Designing a nanobody against a Paramecium phospholipase/carboxylesterase/thioesterase domain-containing protein

Target sequence: MPFKFHKLKQFFMSAKPQNLDDGSLILNPKAAHKYSLIWMHGLGDTAYGFLDVFQQMPVVKAETKVLLLQAPQRAVTINMGMKFSSWFDIKVLKADANIDQFVQDFQKTVSMEEIEDSKKIITNYLDQEVKLVSAKNVFIGGFSQGCCMALETAFSYPQQLGGIVGLSGYLFPTTQINEFQKETPILLVHGEKDQMIPCNLSKISYQRLDNSKRQMFNLHVIPRMGHEVPMPVIKAMMDFFQNAQK

Starting nanobody, numbered sequentially along the chain: QVQLVESGGGSVQAGGSLRLSCAASGRTDRIFVVAWFRQAPGKERENVAVIFLLLGRTYYAESVKGRFTISRDNAKNTVYLQMNSLKPEDTAVYYCAALALKTSSEPATTNKEYWGQGTQVTVSS

Predicted complex (target, then binder):
């Protein structure tokens, strides 16, 4: 879902983003390139959706290249087949969060083929950045659908990444958690009142991460928050990157 | 059971405006998407606008972007399509359609679809 941020723009605005042929955006680092962040937007948004957040807020260190990836145009079943930016089709939406049914039915409720296609796109960006700054300095994250793809991609990646940020998403039941991210810092944030992705579904999906004996990362459930990215979430991200980019 | 009834269709000169209404009745508490479709003679039915009710997010076909606006009134269980700067190419029967959420006890097939009977829009040059 499109993210909206209206923080007052300051005299310290960053340089114009670089446009890529696929619609993705690059925010070049403000200092020597030491880190890269690959970021995926939510359903129906664009690469521009988080531009103001990363351009105008000190979320990441100045040595960080930020790649805001653009999802392809796809027909989306739960929007009655309208084409718009989507990492994968969502075929069915349910009112409740029954974990057994979610796990049993998952592959029928989304397009697994499109998840794999999008994972390939994102992995290609990861590989390019890993060559430039090494894997431990590459970060991946996203919002909503983008959170799901960040987790799916990170846990299939065969090198330890610098960190993972997931906003208002869930871990696919089909995600196979590899050992390479065992010590990777992870920030997960979810709104208690999220009506798009029920908070309980998200929390239950993350139990497989807890059961793998990793540090339970920073799972933040924010009271009264919906499917959105307000300032408390931005502050959580700032704190996360401050610690992980040392 | 959900019933959808369109209204507000009619004839208008090119450049004019019309506002379509889609009134929902019955078990509307699980409706999460409402869309407007249109079908011109001899053409396939096409999606024109979608509103995702939980967040109020809206999406438009490229051919109508900037001219059409979908909106809702929750108190009246009604979704609107405001159509401005109408062109002869907008002439069609306009249909309201909706999807309803499933429960965990229901099979993982597509969400239940509901359709109105349609309302004619005619734009003369």
């Amino acid at each position: 879902m499109p993210f909206k941020f209206h923080k007052l723009k300051q005299f310290f605005m960053s340089a114009k983003p670089q446009n890529l042929d696929d619609g993705s955006l690059i925010l070049n680092p403000k200092a020597a390139h030491k880190y890269s962040l690959i970021w995926m937007h939510g359903l129906g948004d664009t690469a521009y959706g988080f531009l103001d957040v990363f351009q105008q807020m000190p979320v990441v260190k100045a040595e960080t290249k930020v790649l805001l990836l653009q999802a392809p145009q796809r027909a989306v079943t739960i929007n009655m087949g309208m084409k718009f930016s989507s990492w994968f089709d969502i075929k069915v939406l349910k009112a409740d969060a029954n974990i057994d049914q979610f796990v049993q039915d998952f592959q029928k409720t989304v397009s697994m083929e499109e998840i794999e296609d999008s994972k390939k796109i994102i992995t290609n960006y990861l590989d390019q950045e890993v060559k430039l700054v090494s894997a431990k300095n590459v970060f991946i994250g996203g919002f909503s659908q983008g959170c799901c793809m960040a987790l799916e991609t990170a846990f299939s990646y065969p090198q330890q990444l610098g960190g993972i940020v997931g906003l208002s998403g869930y871990l696919f039941p089909t995600t196979q958690i590899n050992e390479f991210q065992k010590e990777t810092p992870i920030l997960l944030v979810h709104g208690e009142k999220d009506q798009m992705i029920p908070c309980n579904l998200s929390k239950i999906s993350y139990q497989r991460l807890d059961n793998s004996k990793r540090q339970m990362f920073n799972l933040h459930v924010i009271p009264r928050m919906g499917h959105e990215v307000p300032m408390p979430v931005i502050k959580a991200m700032m704190d996360f990157f401050q610690n992980a980019q040392k | 059971q959900v019933q959808l009834v369109e209204s507000g269709g009619g004839s208008v000169q090119a450049g004019g405006s019309l506002r379509l209404s889609c009134a929902a009745s019955g078990r509307t508490d699980r409706i999460f998407v409402v869309a407007w479709f249109r079908q011109a003679p001899g053409k396939e039915r096409e999606n024109v606008a979608v509103i995702f009710l939980l967040l109020g997010r809206t999406y438009y076909a490229e051919s109508v972007k900037g001219r059409f606006t979908i909106s809702r009134d929750n108190a009246k269980n009604t979704v609107y399509l405001q159509m401005n700067s109408l062109k002869p190419e907008d002439t069609a029967v306009y249909y309201c359609a909706a999807l309803a959420l499933k429960t965990s006890s229901e099979p993982a097939t597509t969400n239940k679809e509901y359709w109105g009977q349609g309302t004619q829009v005619t734009v003369s040059s």

All structures and binding effects described here are computed predictions, not laboratory measurements.

1. Problem: How does Tyr59Phe/Ser104Ala, in CDR2 and CDR3, compare with the starting nanobody? Solution: It comes out ahead in the prediction and becomes the incumbent, the design to beat. Phe59 packs against target Gly44, Asn79 and Phe84 as tyrosine did, suggesting the hydroxyl is dispensable. Ser104 hydrogen-bonded to target Asp96 and touched Asn98; Ala104 rests against Asp96 and bonds through its backbone to Lys94. Neither substitution can be credited alone.

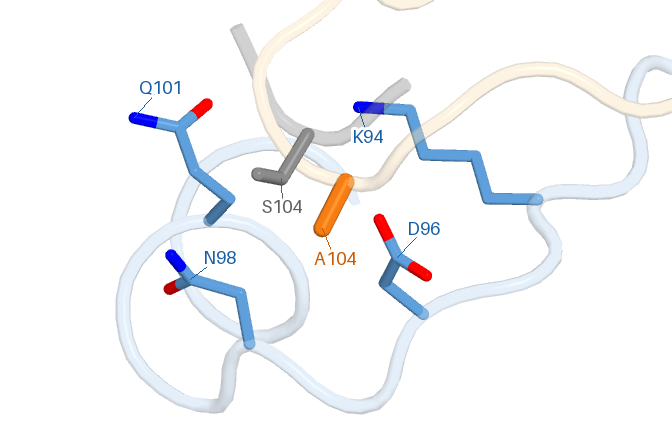
Ser104Ala near target Lys94, Asp96, Asn98 and Gln101, with the old side chain gray, the new one orange and target residues blue. In every panel, a dashed line is a polar contact in that particular model; the text follows the consensus of the predictions, so the two can differ.

2. Problem: What does Leu101Met/Glu106Lys do in CDR3? Solution: It brings a large predicted loss, with no reliable placement on the target. In the incumbent, Leu101 lies against target Leu93 and Ala95, and the Glu106 backbone bonds to Lys94. A new positive charge near that lysine may be unwelcome, or flexible methionine may fit less well.

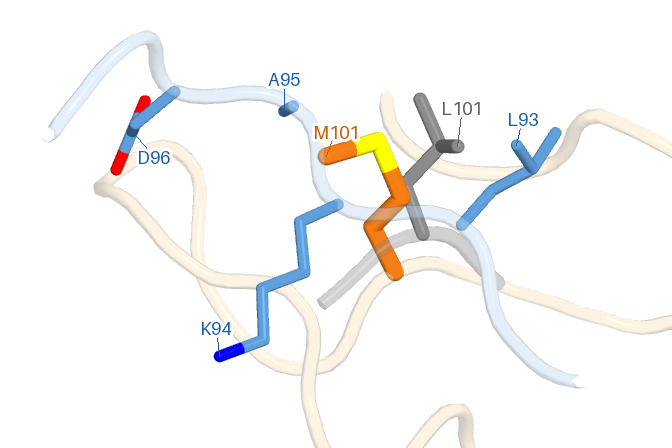
Leu101Met overlaid on the incumbent's pose, with target Leu93, Lys94, Ala95 and Asp96.

3. Problem: How does Lys102Pro fare in the same loop? Solution: The mutant falls far behind in the prediction and finds no dependable pose. Lys102 touches target Val92 and Lys94 and pairs backbone to backbone with Leu93 and Ala95. Proline lacks an amide hydrogen and restricts the chain, so it probably disrupts that pairing.

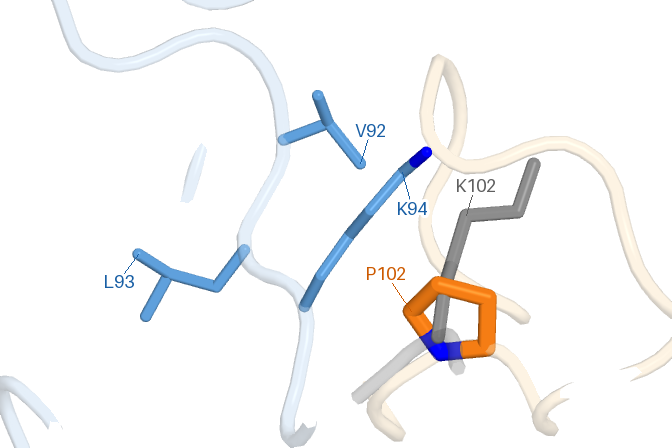
Lys102Pro overlaid on the incumbent's pose, with target Val92, Leu93 and Lys94.

4. Problem: What follows from Phe32His/Val50Ile, in CDR1 and CDR2? Solution: The pair is predicted to impair binding severely, leaving the docking uncertain. Phe32 normally sits against target Ile78 and Leu93, and Val50 against Asn79 and Met82. Polar histidine may suit its greasy neighbors poorly, while isoleucine could crowd its site.

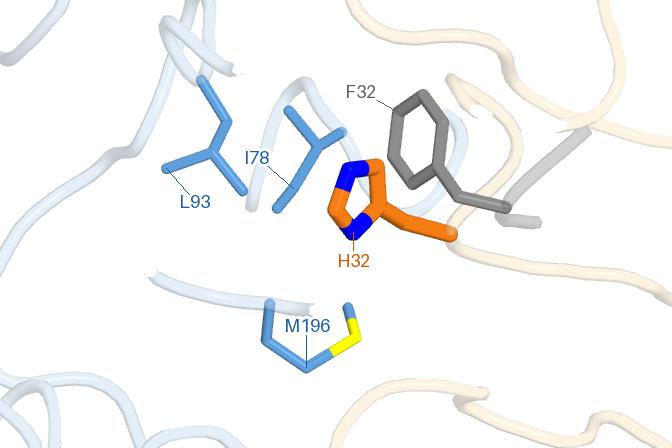
Phe32His with target Ile78, Leu93 and Met196.

5. Problem: How does Val33Leu/Glu113Trp, in CDR1 and CDR3, compare? Solution: It comes out far behind, without a trustworthy predicted complex. Both original residues pack against target Met80, as do binder Ala35, Phe37, Ala97 and Leu99. Enlarging the walls of this pocket may leave too little room for the methionine, though either substitution could be responsible.

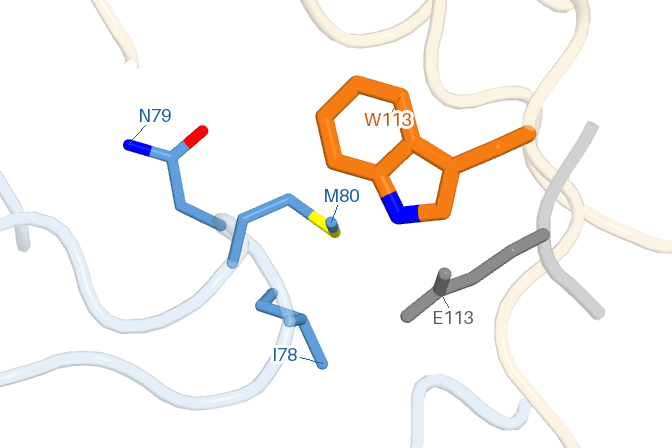
Glu113Trp with target Ile78, Asn79 and Met80.

6. Problem: What happens with Lys102Ala in CDR3? Solution: It is predicted to improve binding and becomes the incumbent. Ala102 gives up target Val92 but keeps the Lys94 contact and the backbone pairing with Leu93 and Ala95. Nearby, binder Leu101 picks up target Lys94 and binder Thr109 meets Lys108, while Ala104 and Glu106 lose their bonds to Lys94 and Ala108 leaves Asp105. Alongside the proline result, this suggests the backbone matters most here; removing a positive charge beside Lys94 may also help.

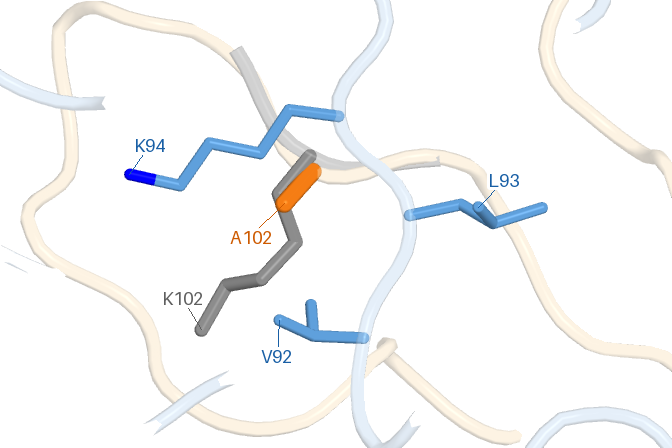
Lys102Ala with target Val92, Leu93 and Lys94.

7. Problem: What is the effect of Asn111Trp, later in CDR3? Solution: The predicted loss is large, and the mutant has no convincing binding mode. Asn111 lies against target Val92 and hydrogen-bonds to the Leu93 backbone. A bulky indole probably cannot reproduce the small amide's fit against this loop.

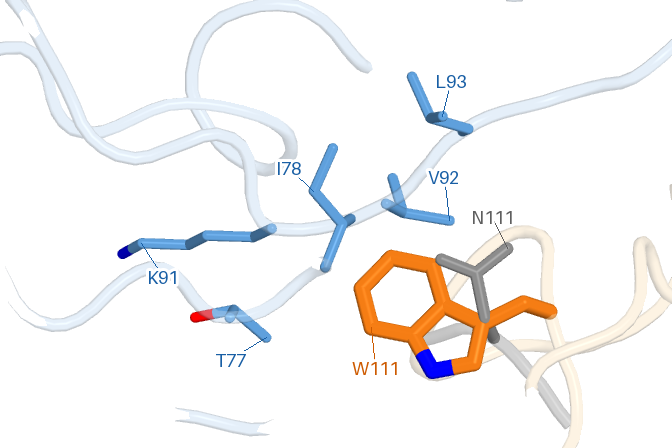
Asn111Trp overlaid on the incumbent's pose, with target Thr77, Ile78, Lys91, Val92 and Leu93.

8. Problem: How does the neighboring Thr110Asn fare? Solution: It comes out behind in the prediction. Thr110 only grazes target Lys91 and Val92, and Asn110 just brushes Val92, while binder Glu106 regains its backbone bond to Lys94. These small shifts do not explain the loss.

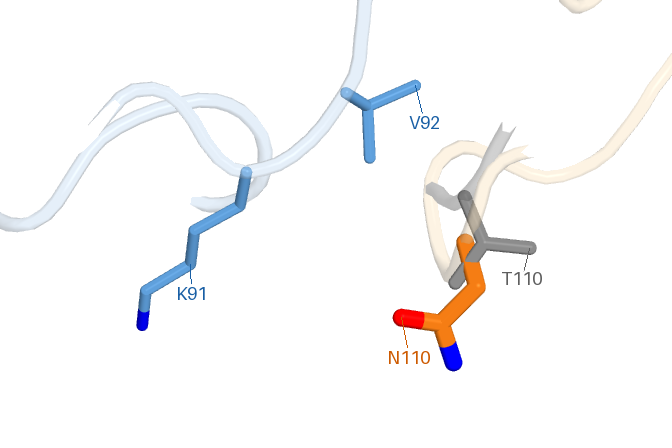
Thr110Asn with target Lys91 and Val92.

9. Problem: What does Arg30Tyr/Thr109Leu do, in CDR1 and CDR3? Solution: It is predicted to impair binding heavily, and no credible pose emerges. Arg30 has no lasting contact with the target, whereas binder Thr109 rests against Lys108 on a target helix. Leucine may be too bulky there, but an indirect effect of Tyr30 cannot be excluded.

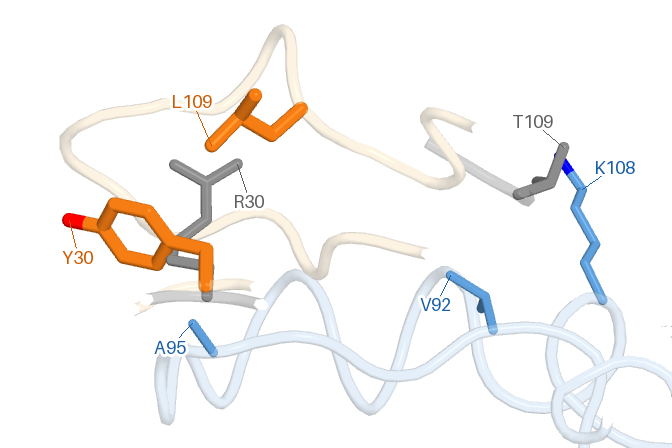
Thr109Leu and Arg30Tyr overlaid on the incumbent's pose, with target Val92, Ala95 and Lys108.

10. Problem: How does Leu99Val, near the start of CDR3, compare? Solution: The result is a predicted loss. Leu99 reaches target Ile78 and Met80, but Val99 touches only Met80, which binder Trp115 now also contacts. The shorter side chain seems unable to reach along the target loop, and offers nothing in exchange.

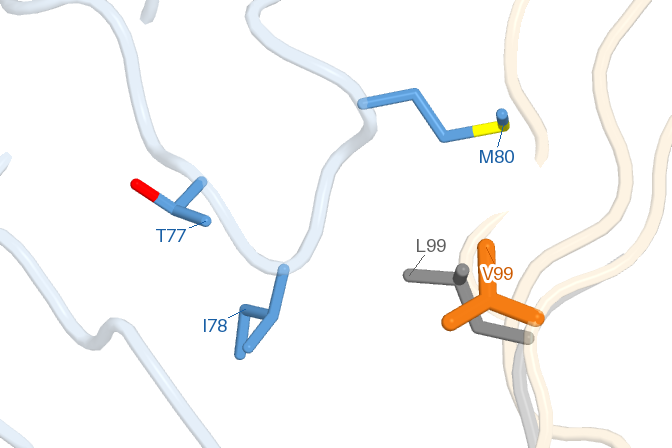
Leu99Val with target Thr77, Ile78 and Met80.

11. Problem: What comes of Phe32Ile/Asn111Lys, in CDR1 and CDR3? Solution: The mutant lands far behind in the prediction, with its placement unresolved. Isoleucine stays hydrophobic but lacks the flat ring that covers target Ile78 and Leu93. Lysine replaces the short amide that touches target Val92 and bonds to Leu93 with a long, charged chain. Either could account for the loss.

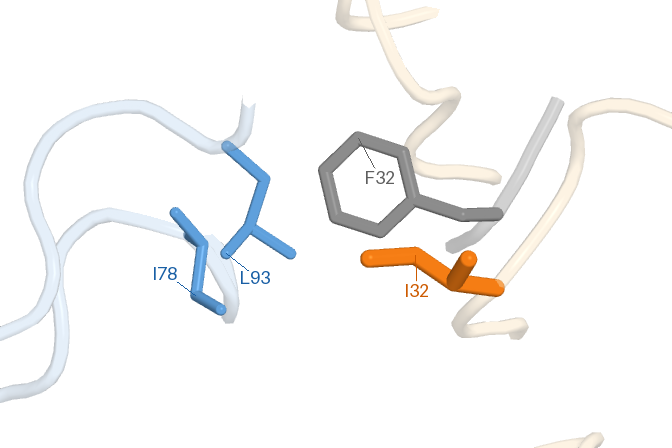
Phe32Ile with target Ile78 and Leu93.

12. Problem: What does Phe32Lys do on its own? Solution: It causes a large predicted loss, and the complex no longer settles into a reliable arrangement. This isolates position 32, where a charge replaces the ring against target Ile78 and Leu93. That nonpolar patch appears to favor phenylalanine, consistent with the mutants carrying histidine or isoleucine.

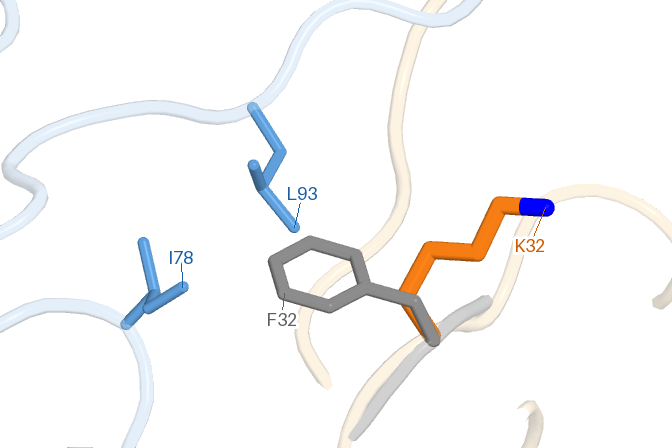
Phe32Lys overlaid on the incumbent's pose, with target Ile78 and Leu93.

13. Problem: How does Leu99Lys fare in CDR3? Solution: It yields a predicted gain and takes over as the incumbent. Lys99 keeps the packing on target Met80 and trades the Ile78 contact for a hydrogen bond to the Thr77 backbone; binder Ala97 loses touch with Met80. Valine also gave up Ile78, so the difference is probably lysine's reach: its carbon chain lines the methionine while its amine can meet a backbone carbonyl.

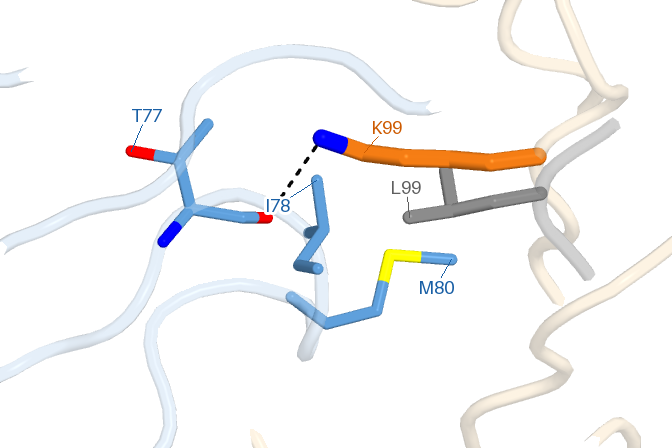
Leu99Lys with target Thr77, Ile78 and Met80.

14. Problem: What is the effect of Thr109Lys in the binder's CDR3? Solution: It comes out far behind in the prediction. Binder Thr109 now packs on target Asp105 and Lys108, whereas Lys109 leaves that helix and only skims Val92. Binder Ala108 picks up Asp105. Bulk, or repulsion from target Lys108, may be the cause.

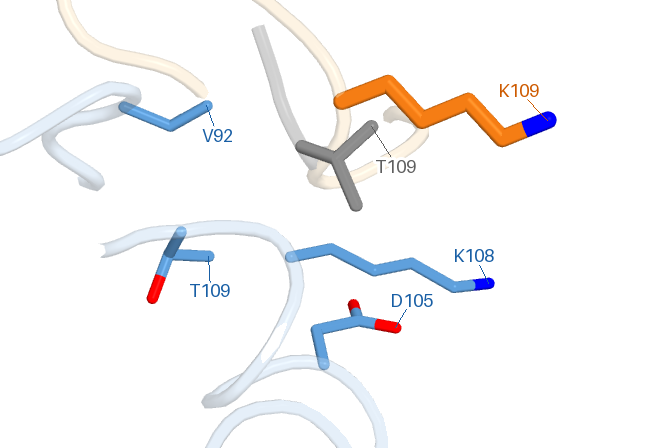
Binder Thr109Lys with target Val92, Asp105, Lys108 and Thr109.

15. Problem: And how does Thr109Ser compare at that position? Solution: It is about level in the prediction, so the incumbent stays. Ser109 also loses target Asp105 and Lys108 and merely brushes Val92. Those helix contacts therefore seem dispensable, and lysine's penalty more likely reflects its size or charge.

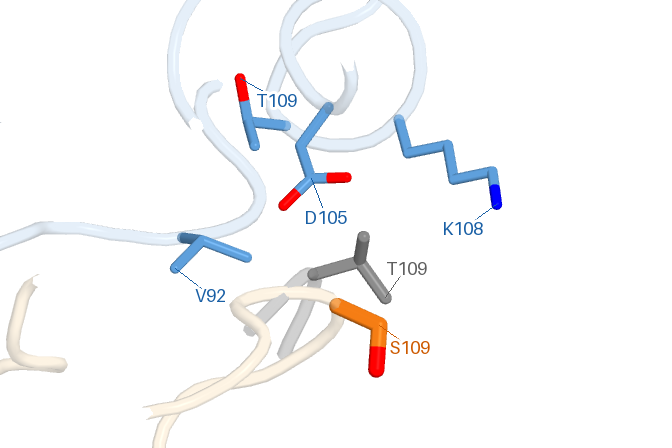
Binder Thr109Ser with target Val92, Asp105, Lys108 and Thr109.

The best design overall is Tyr59Phe/Leu99Lys/Lys102Ala/Ser104Ala, a large predicted gain over the start, with a confidently modelled interface.

Final nanobody: QVQLVESGGGSVQAGGSLRLSCAASGRTDRIFVVAWFRQAPGKERENVAVIFLLLGRTFYAESVKGRFTISRDNAKNTVYLQMNSLKPEDTAVYYCAAKALATASEPATTNKEYWGQGTQVTVSS

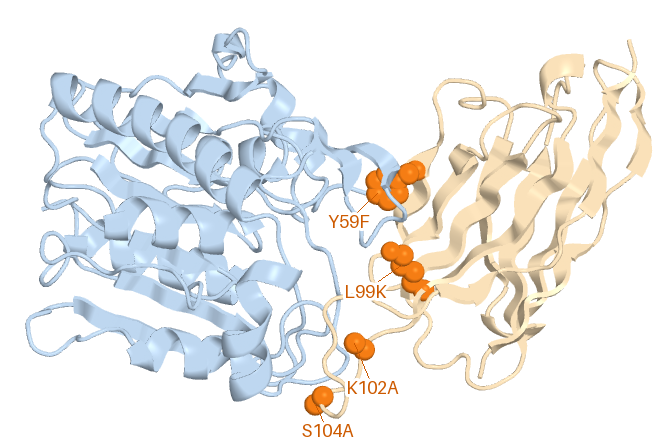
The final complex, with the target pale blue, the binder pale orange and side chains that differ from the start as orange spheres.

On this target, the predictions favor a binder that grips the loops around Met80 and Leu93. Target Met80 is cradled by binder Val33, Ala35, Phe37, Val50 and Lys99, and its backbone bonds to Asn47. Position 99 does best with a long side chain that can also bond to target Thr77. Phe32 and Phe52 supply aromatic cover for target Ile78 and Leu93, while binder Leu54 and Leu55 meet Met196, and Phe59 lies against Asn79, Met82 and Phe84.

Along target Val92 to Asp96, the predictions favor backbone hydrogen bonding from small residues, as with Ala102 and Ala104, supported by hydrophobic Leu101 and the compact amide of Asn111. Binder position 109 does best with threonine or serine, and 110 prefers threonine to asparagine. The substitutions to avoid are proline at 102, lysine at 32 or 109, tryptophan at 111 and valine at 99. Extra bulk around target Met80 and a positive charge at binder position 106 also look risky, although these appear only in paired substitutions.